Substitutions in a nanobody against the ascorbate-specific PTS system EIIA component

The target is the ascorbate-specific PTS system EIIA component from Bacillota.

Target sequence: MLLDRVTLEDIEVNLKAEDWREAIQMSARLLLERGAIKESYIDGMIQSVENNGPYIVIAKHIALAHTRPEFGVIHGGLTFATLADGVAFGSDMFDPVKLIITLAATDSESHLEVLSELAEVLMDEEKVTRLIEANSSQAFYDELTKEG

Starting nanobody, numbered sequentially rather than by an antibody scheme: DVQLVESGGGLVQAGGSLRVSCAASGRGPVLPLMGWFRQAPGKEREFVAAILWFNGITYYADSVKGRFTISRDSAKNTVYLQMNSLKPEDTAVYYCAAQVYIDLGDYPNPEYYDYWGQGTQVTVSS

Computed backbone of the complex, before any changes:
């Protein structure tokens, strides 16, 4: 399963961002630094939110930052970032965002597989609360990979 | 691979109602944006409605707002289009479509849809 491939290097906790643009930039930096995405992928995600509103806010406190691979995916990657103070994206129902999941996929099948696995995790509100409240990458990882 | 299969099309009198559905085949896929387009003879394929999987936000073409309702059944990977107060101008082949990547935000543009069904005919007689 894709979640079995997540490591501590894919997780950051308690990031401090001033606004939603910075939150996206900071949350995507791990993929940028490891060469999984180009800067244009981050720009593409921001531009899409500017043009279309906060559709990437997919559940209470949760954003799924992604765009089409032609904007700059080099190879696949998945990262998790929590935000120390929560950030408003403009979603009346789901703000503030406290967890950003950044997804880079090179093809539709791998993208859809990741989304299906994430949907099961994200439907568990108590698990999401524990993920958001994790005080370290290790605590987040243990909760993310825990059965039940 | 994902396959989209429409059903529920048919003949209906003006002012009537019809419900079409679209089932996504494949092992439990989450399709982030699913929707409907339609194409009347001699016309371009046009956007009708779309729904986001995760948050349920819906989008409608102006010509169908207030008459059509898109909904989904998350347990079955199925999307429905309830069409009320039908007019002869609604006569078209209705296509189910899905975006895998939804961040480009041009949801009325068919070029951004990655999967398409084969269509179901809706005919509204006057």
């Amino acid at each position: 399963m894709l979640l079995d491939r997540v490591t501590l290097e894919d997780i950051e906790v308690n990031l401090k961002a001033e606004d939603w643009r910075e939150a996206i930039q900071m949350s995507a930096r791990l993929l940028l630094e490891r060469g999984a995405i180009k800067e244009s992928y981050i720009d593409g995600m921001i531009q899409s939110v500017e043009n279309n509103g906060p559709y990437i806010v997919i559940a209470k406190h949760i954003a799924l930052a992604h765009t089409r691979p032609e904007f700059g995916v080099i190879h696949g990657g998945l990262t998790f970032a929590t935000l120390a103070d929560g950030v408003a994206f403009g979603s009346d129902m789901f703000d503030p965002v406290k967890l950003i999941i950044t997804l880079a996929a090179t093809d539709s099948e791998s993208h859809l597989e990741v989304l299906s696995e994430l949907a099961e995790v994200l439907m568990d509100e108590e698990k999401v609360t524990r993920l958001i409240e994790a005080n370290s990458s290790q605590a987040f990882y243990d909760e993310l990979t825990k059965e039940g | 691979d994902v396959q989209l299969v429409e059903s529920g099309g048919g003949l209906v009198q003006a002012g009537g109602s019809l419900r079409v559905s679209c089932a996504a085949s494949g092992r439990g896929p989450v399709l982030p944006l699913m929707g409907w387009f339609r194409q009347a003879p001699g016309k371009e394929r046009e956007f009708v409605a779309a729904i986001l999987w995760f948050n349920g936000i819906t989008y409608y073409a102006d010509s169908v707002k207030g008459r059509f309702t898109i909904s989904r059944d998350s347990a079955k990977n199925t999307v429905y289009l309830q069409m009320n107060s039908l007019k002869p101008e609604d006569t078209a082949v209705y296509y189910c479509a899905a975006q895998v990547y939804i961040d480009l935000g041009d949801y009325p543009n068919p070029e951004y849809y990655d999967y398409w069904g084969q269509g179901t005919q809706v005919t509204v007689s006057s």

All structures and binding effects described here come from computed models of the complex, not from measurements.

The D103T mutant is predicted to bind about as well as the starting design, which remains the baseline. In the binder's CDR3, D103 only grazes target S48, Y55, T67 and R68, and threonine keeps just a faint contact with R68. Nearby backbone hydrogen bonds to target Y55 and N52 disappear at no evident net cost.

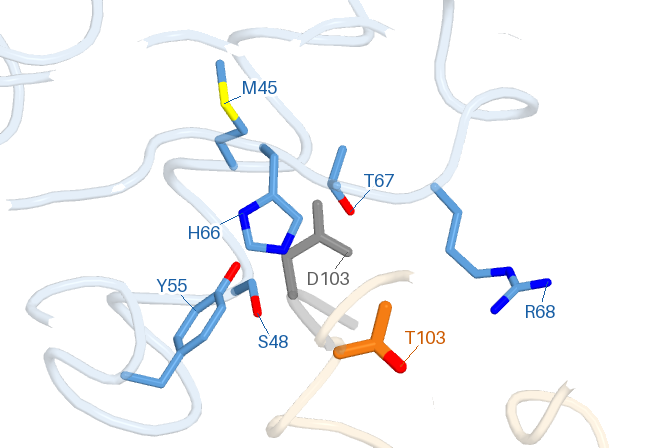
D103T near target S48, Y55, T67 and R68, with the old side chain in gray, the new one in orange and target residues in blue. Each close-up shows one of several predicted models, with close polar atoms joined by dashes; the text goes by what most predictions agree on, which may be fewer bonds.

Mutant Y101T+D114E is modelled as affinity-lowering and is not kept. Binder Y101, in CDR3, lies against target T67, R68, P69 and H111 and hydrogen-bonds to the backbone of D107 and S108, whereas the short threonine reaches only R68 and H111. Binder position 114 trades a salt bridge with target R68 for a hydrogen bond to S108, and binder D103 pairs with R68 instead. Either substitution could be responsible.

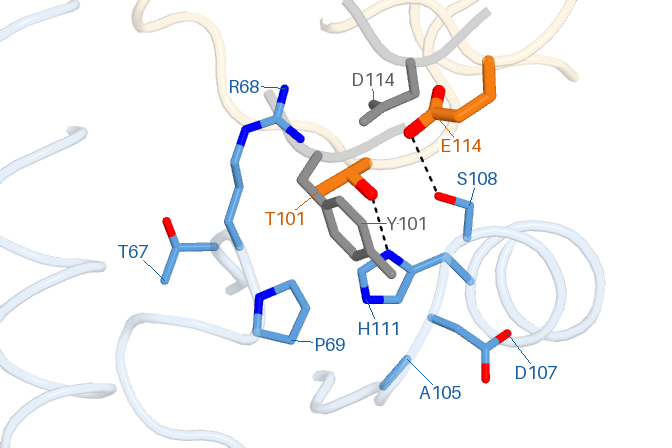
Y101T+D114E with target R68, P69, D107, S108 and H111.

Incorporating L104I+G105D is predicted to boost affinity, and this mutant becomes the baseline. In CDR3, L104 offers a backbone hydrogen bond to target N52, while I104 rests against target N52 and Y55. Binder G105 hardly meets the target, but aspartate hydrogen-bonds to target S48, N51 and N52. A carboxylate suits these hydroxyl and amide donors, although the gain belongs to the two substitutions jointly.

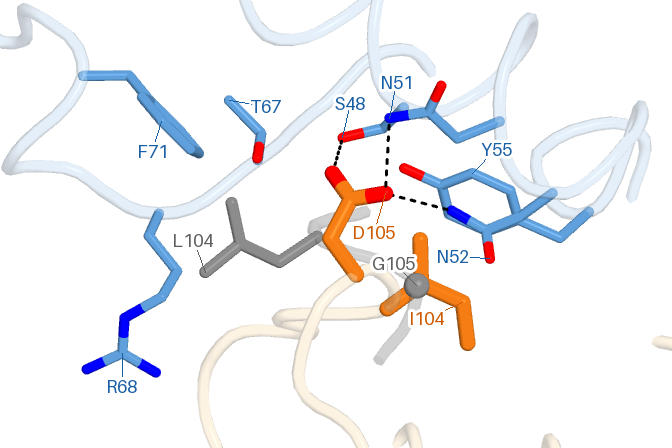
L104I+G105D with target S48, N51, N52 and Y55.

For D105N, the computed effect on binding is unfavorable, so aspartate stays. Asparagine keeps the hydrogen bond to target N51 but loses those to S48 and N52. The side chains are nearly the same size, which suggests that this helical patch prefers a charged acceptor to a neutral amide.

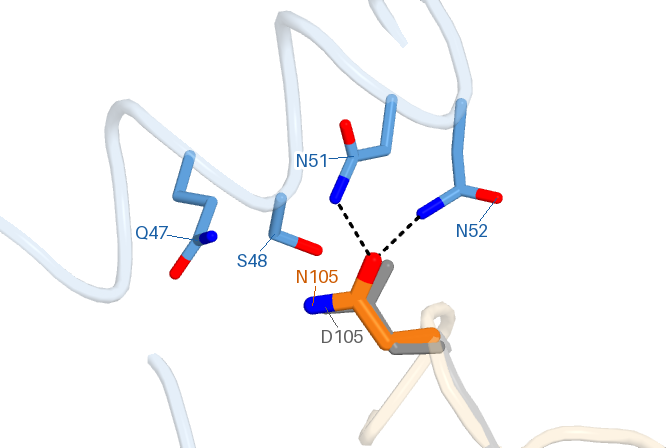
D105N with target S48, N51 and N52.

The Y101E mutant is predicted to bind far worse than the baseline. Glutamate still meets target P69, S108 and H111, but lacks the tyrosine's contacts with target R68 and the D107 backbone. Binder CDR1 also loses contacts with target L112 and S116. Placing a charge where an aromatic ring was packed, close to the acidic target D107, is probably costly.

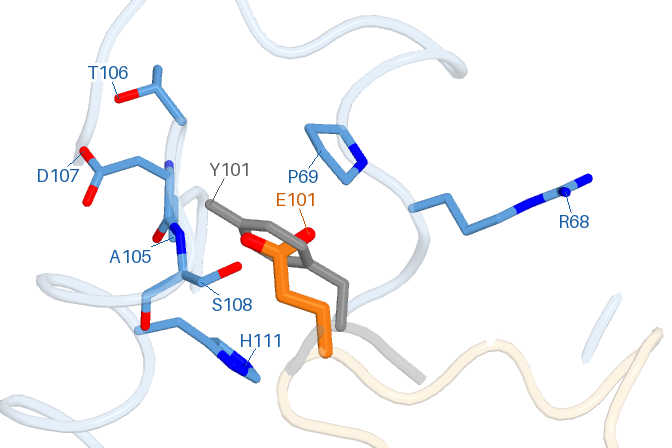
Y101E with target R68, P69, D107, S108 and H111.

Mutant P29T+V30Y is computed to be affinity-lowering and is set aside. In CDR1, P29 only brushes target S116, and threonine finds no lasting contact. Binder V30 sits on target L115 and S116 with a backbone hydrogen bond to S116. Tyrosine gives up L115 and that bond and extends to target A119 and M123, perhaps because the ring is too large for the valine's spot.

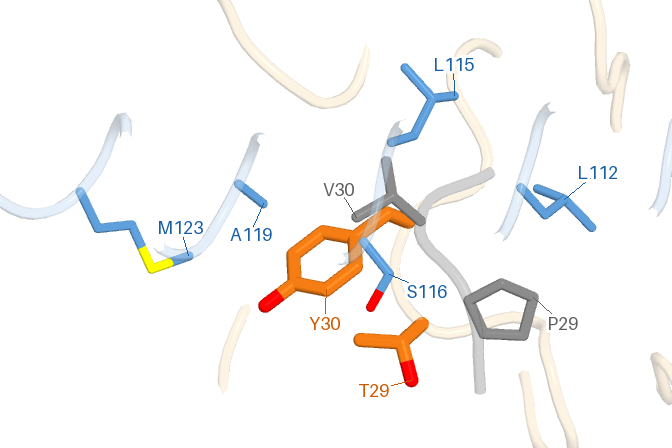
P29T+V30Y with target L115, S116, A119 and M123.

Incorporating L52F+N55W is expected to reduce affinity sharply. In the baseline's CDR2, L52 leans on target Y55, while binder N55 hydrogen-bonds to the backbone of target Y55 and V57 and touches I58. The mutant cannot be placed reliably on the target, so its contacts are unknown, and crowding by the larger rings is only a guess.

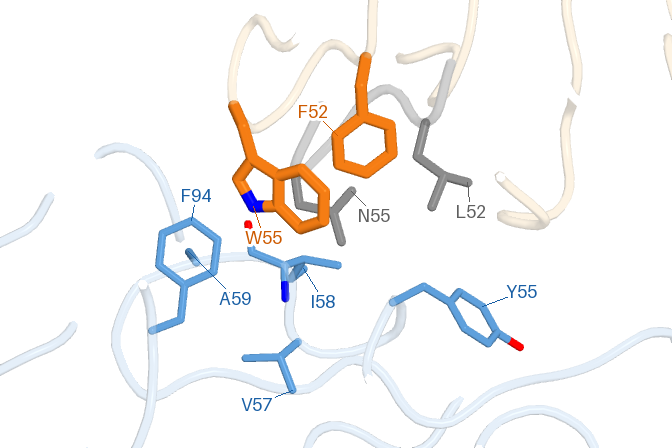
L52F+N55W with target Y55, V57, I58 and F94.

For I102V, the predicted effect on binding is about neutral, and the baseline is unchanged. Binder I102, in CDR3, skims target Y55, H66, T67 and R68. The smaller valine settles against target Y55 while binder I57 loses contact with that ring, so the changes may cancel.

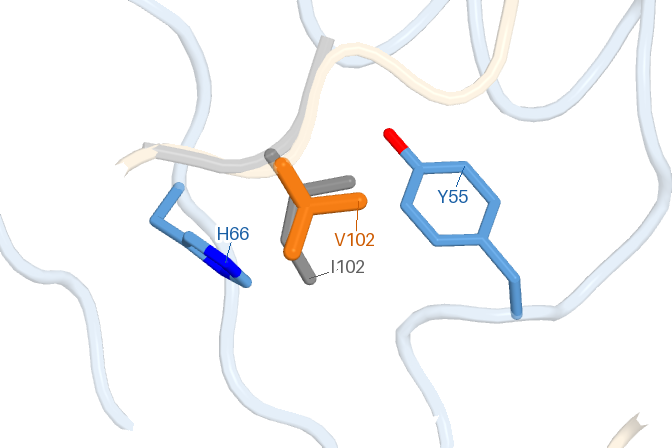
I102V with target Y55 and H66.

The L31G+Y101Q mutant is modelled as binding worse and is dropped. Glycine removes the side chain with which binder L31 covers target L112. Glutamine at binder 101 keeps target P69 and H111, but hydrogen-bonds to the backbone of target A105 instead of D107 and S108. Both substitutions remove nonpolar surface, a plausible cause of the decline.

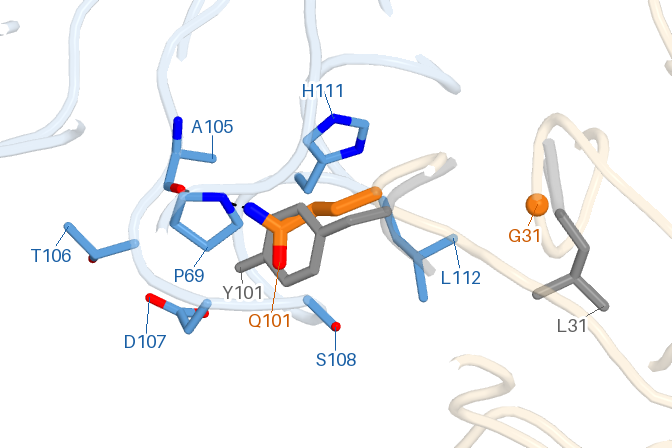
L31G+Y101Q with target P69, A105, D107, H111 and L112.

Mutant P32I+I104V is predicted to be strongly affinity-lowering. Isoleucine at binder 32 keeps the proline's contact with target L115 and adds H111, and valine at binder 104 still meets target N52 and Y55. These local contacts do not explain the drop. Losses at target S116 and A119 hint that the binder's loops shift, possibly because proline no longer stiffens CDR1.

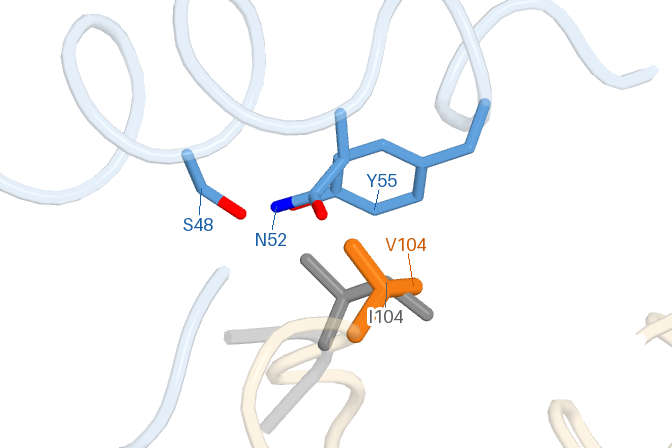
I104V with target S48, N52 and Y55.

Incorporating I102L is computed to raise affinity, and the substitution joins the baseline. Where isoleucine makes only glancing contact, leucine packs against target Y55 and H66, and its backbone hydrogen-bonds to target T67 and R68. Isoleucine and valine both branch next to the backbone, so branching one carbon farther out seems to fit this target surface better.

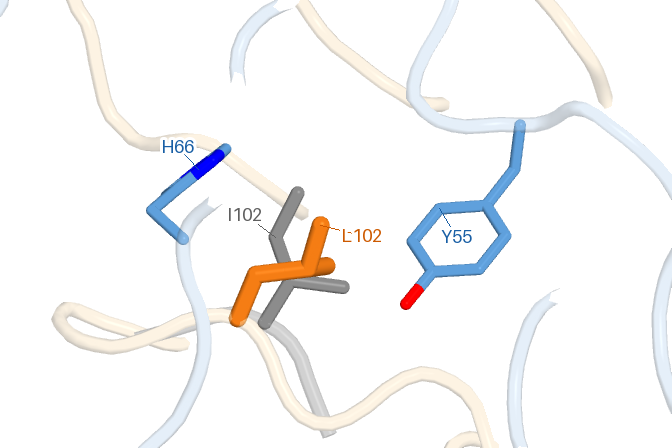
I102L with target Y55 and H66.

For D106A+Y107R, the modelled effect on binding is favorable, and both substitutions are carried forward. Neither original CDR3 residue has a stable contact with the target, nor does the new alanine, but arginine hydrogen-bonds to target N52. Binder P32 and I57 also gain contacts with target H66 and Y55, respectively, while binder F54 leaves target L115. The new hydrogen bond may help, though removing the aspartate could matter too.

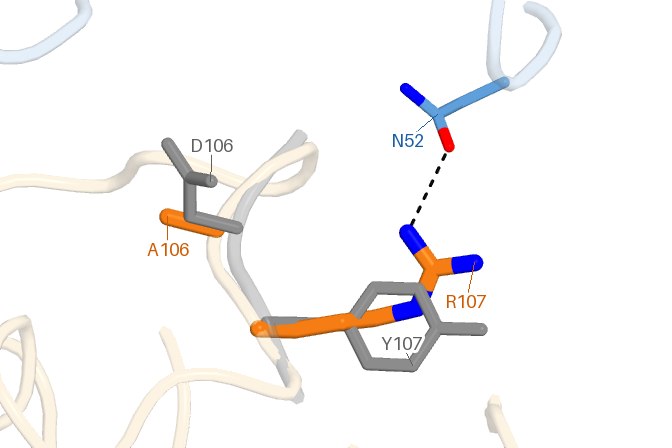
D106A+Y107R with target N52.

The N55F+P108R mutant is predicted to bind worse than this baseline. Phenylalanine at binder 55 abandons target I58 and the hydrogen bonds to the backbone of target Y55 and V57, and lies against M93 and F94 instead. Binder position 108 has no persistent target contact as either proline or arginine.

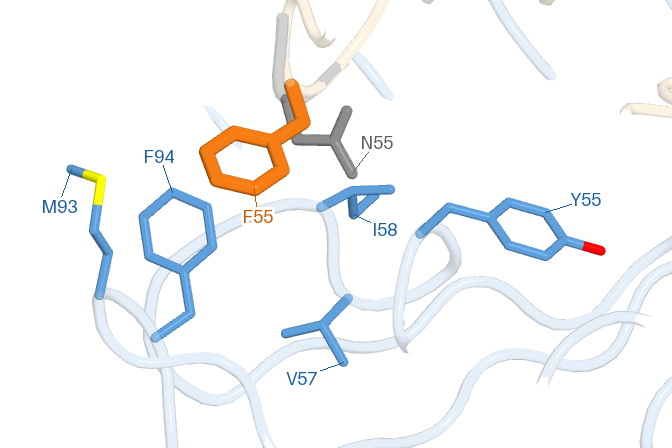
N55F with target Y55, V57, I58, M93 and F94.

Mutant N55F, taken alone, is also modelled as affinity-lowering, so the loss does not require P108R. The ring again moves to target M93 and F94, and binder P32 loses target H66. A new salt bridge from binder R27 to target E113 does not make up the difference. The asparagine's hydrogen bonds appear to be worth more than the hydrophobic contact that replaces them.

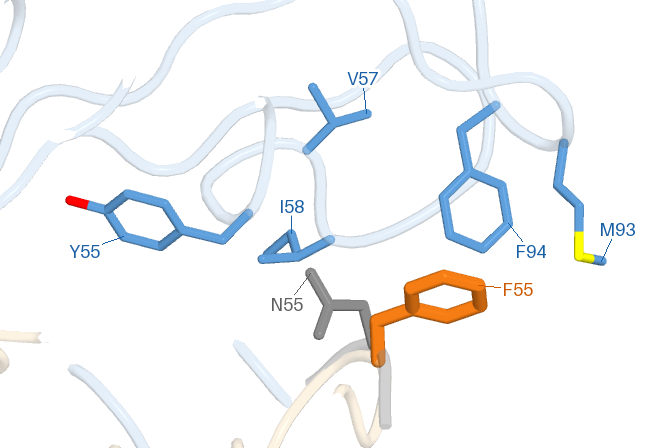
N55F alone, with target Y55, V57, I58, M93 and F94.

Incorporating V30Y+L102Y is predicted to reduce affinity greatly. Tyrosine at binder 30 leaves target L115 and S116 for A119. Tyrosine at binder 102 keeps target Y55 and H66 but loses the backbone hydrogen bond to T67. Binder L31, P32 and F54 also lose contacts, as if the added bulk holds the surfaces apart.

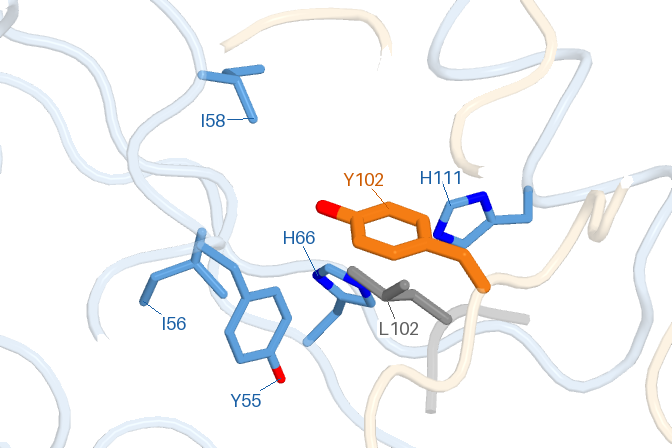
L102Y with target Y55, I58, H66 and H111.

For L31K+D105G, the expected effect on binding is unfavorable. Lysine at binder 31 still lies on target L112, presumably through its aliphatic stem. Glycine at binder 105 loses the hydrogen bonds to target S48, N51 and N52. This agrees with D105N, although the lysine's charge may also contribute.

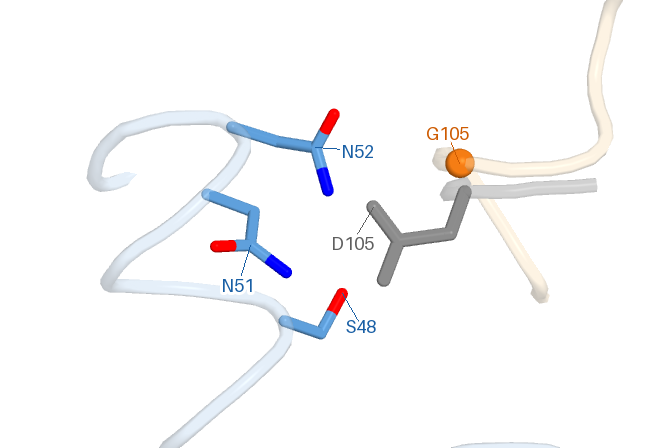
D105G with target S48, N51 and N52.

The N55F+I57N mutant is computed to bind worse, and the baseline stands. Phenylalanine again exchanges hydrogen bonds to the target backbone for contact with target M93 and F94. Also in CDR2, the polar asparagine scarcely reaches target Y55, the ring on which binder I57 rests.

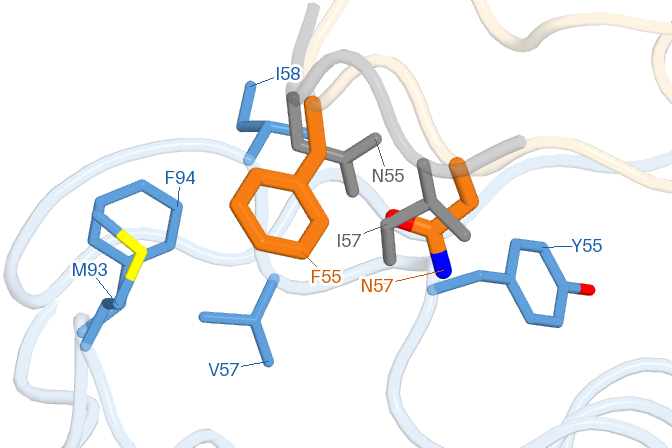
N55F+I57N with target Y55, V57, I58, M93 and F94.

The best design overall carries I102L+L104I+G105D+D106A+Y107R. It is predicted to bind far better than the starting nanobody, and its interface is modelled with confidence.

Final sequence: DVQLVESGGGLVQAGGSLRVSCAASGRGPVLPLMGWFRQAPGKEREFVAAILWFNGITYYADSVKGRFTISRDSAKNTVYLQMNSLKPEDTAVYYCAAQVYLDIDARPNPEYYDYWGQGTQVTVSS

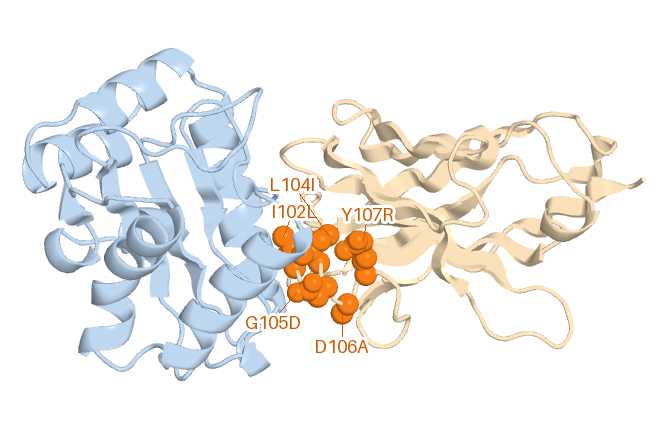
The whole final complex, with the target in pale blue, the binder in pale orange and the side chains that differ from the start as orange spheres.

Against this target, the predictions favor a CDR3 that combines close packing with specific hydrogen bonds. Tyrosine at binder 101 spans target R68, P69 and H111 and bonds to the backbone of D107 and S108, while leucine at binder 102 fits target Y55 and H66. Aspartate at binder 105 serves the polar patch of target S48, N51 and N52. Binder I104 and R107 support it around target N52, though neither is tested alone, and binder D103 forms a salt bridge with target R68.

In CDR1, the predictions favor keeping the nonpolar V30, L31 and P32 along the target helix bearing L112 and L115. In CDR2, they favor asparagine at 55 to bond with the target backbone, among the hydrophobic binder residues L52, F54 and I57. The clearest substitutions to avoid are Y101E, D105N and N55F, each predicted to weaken binding by itself. On the less direct evidence of paired substitutions, the models also disfavor large rings at binder 30, 52 and 102, smaller polar residues at 101, and replacement of L31 or P32.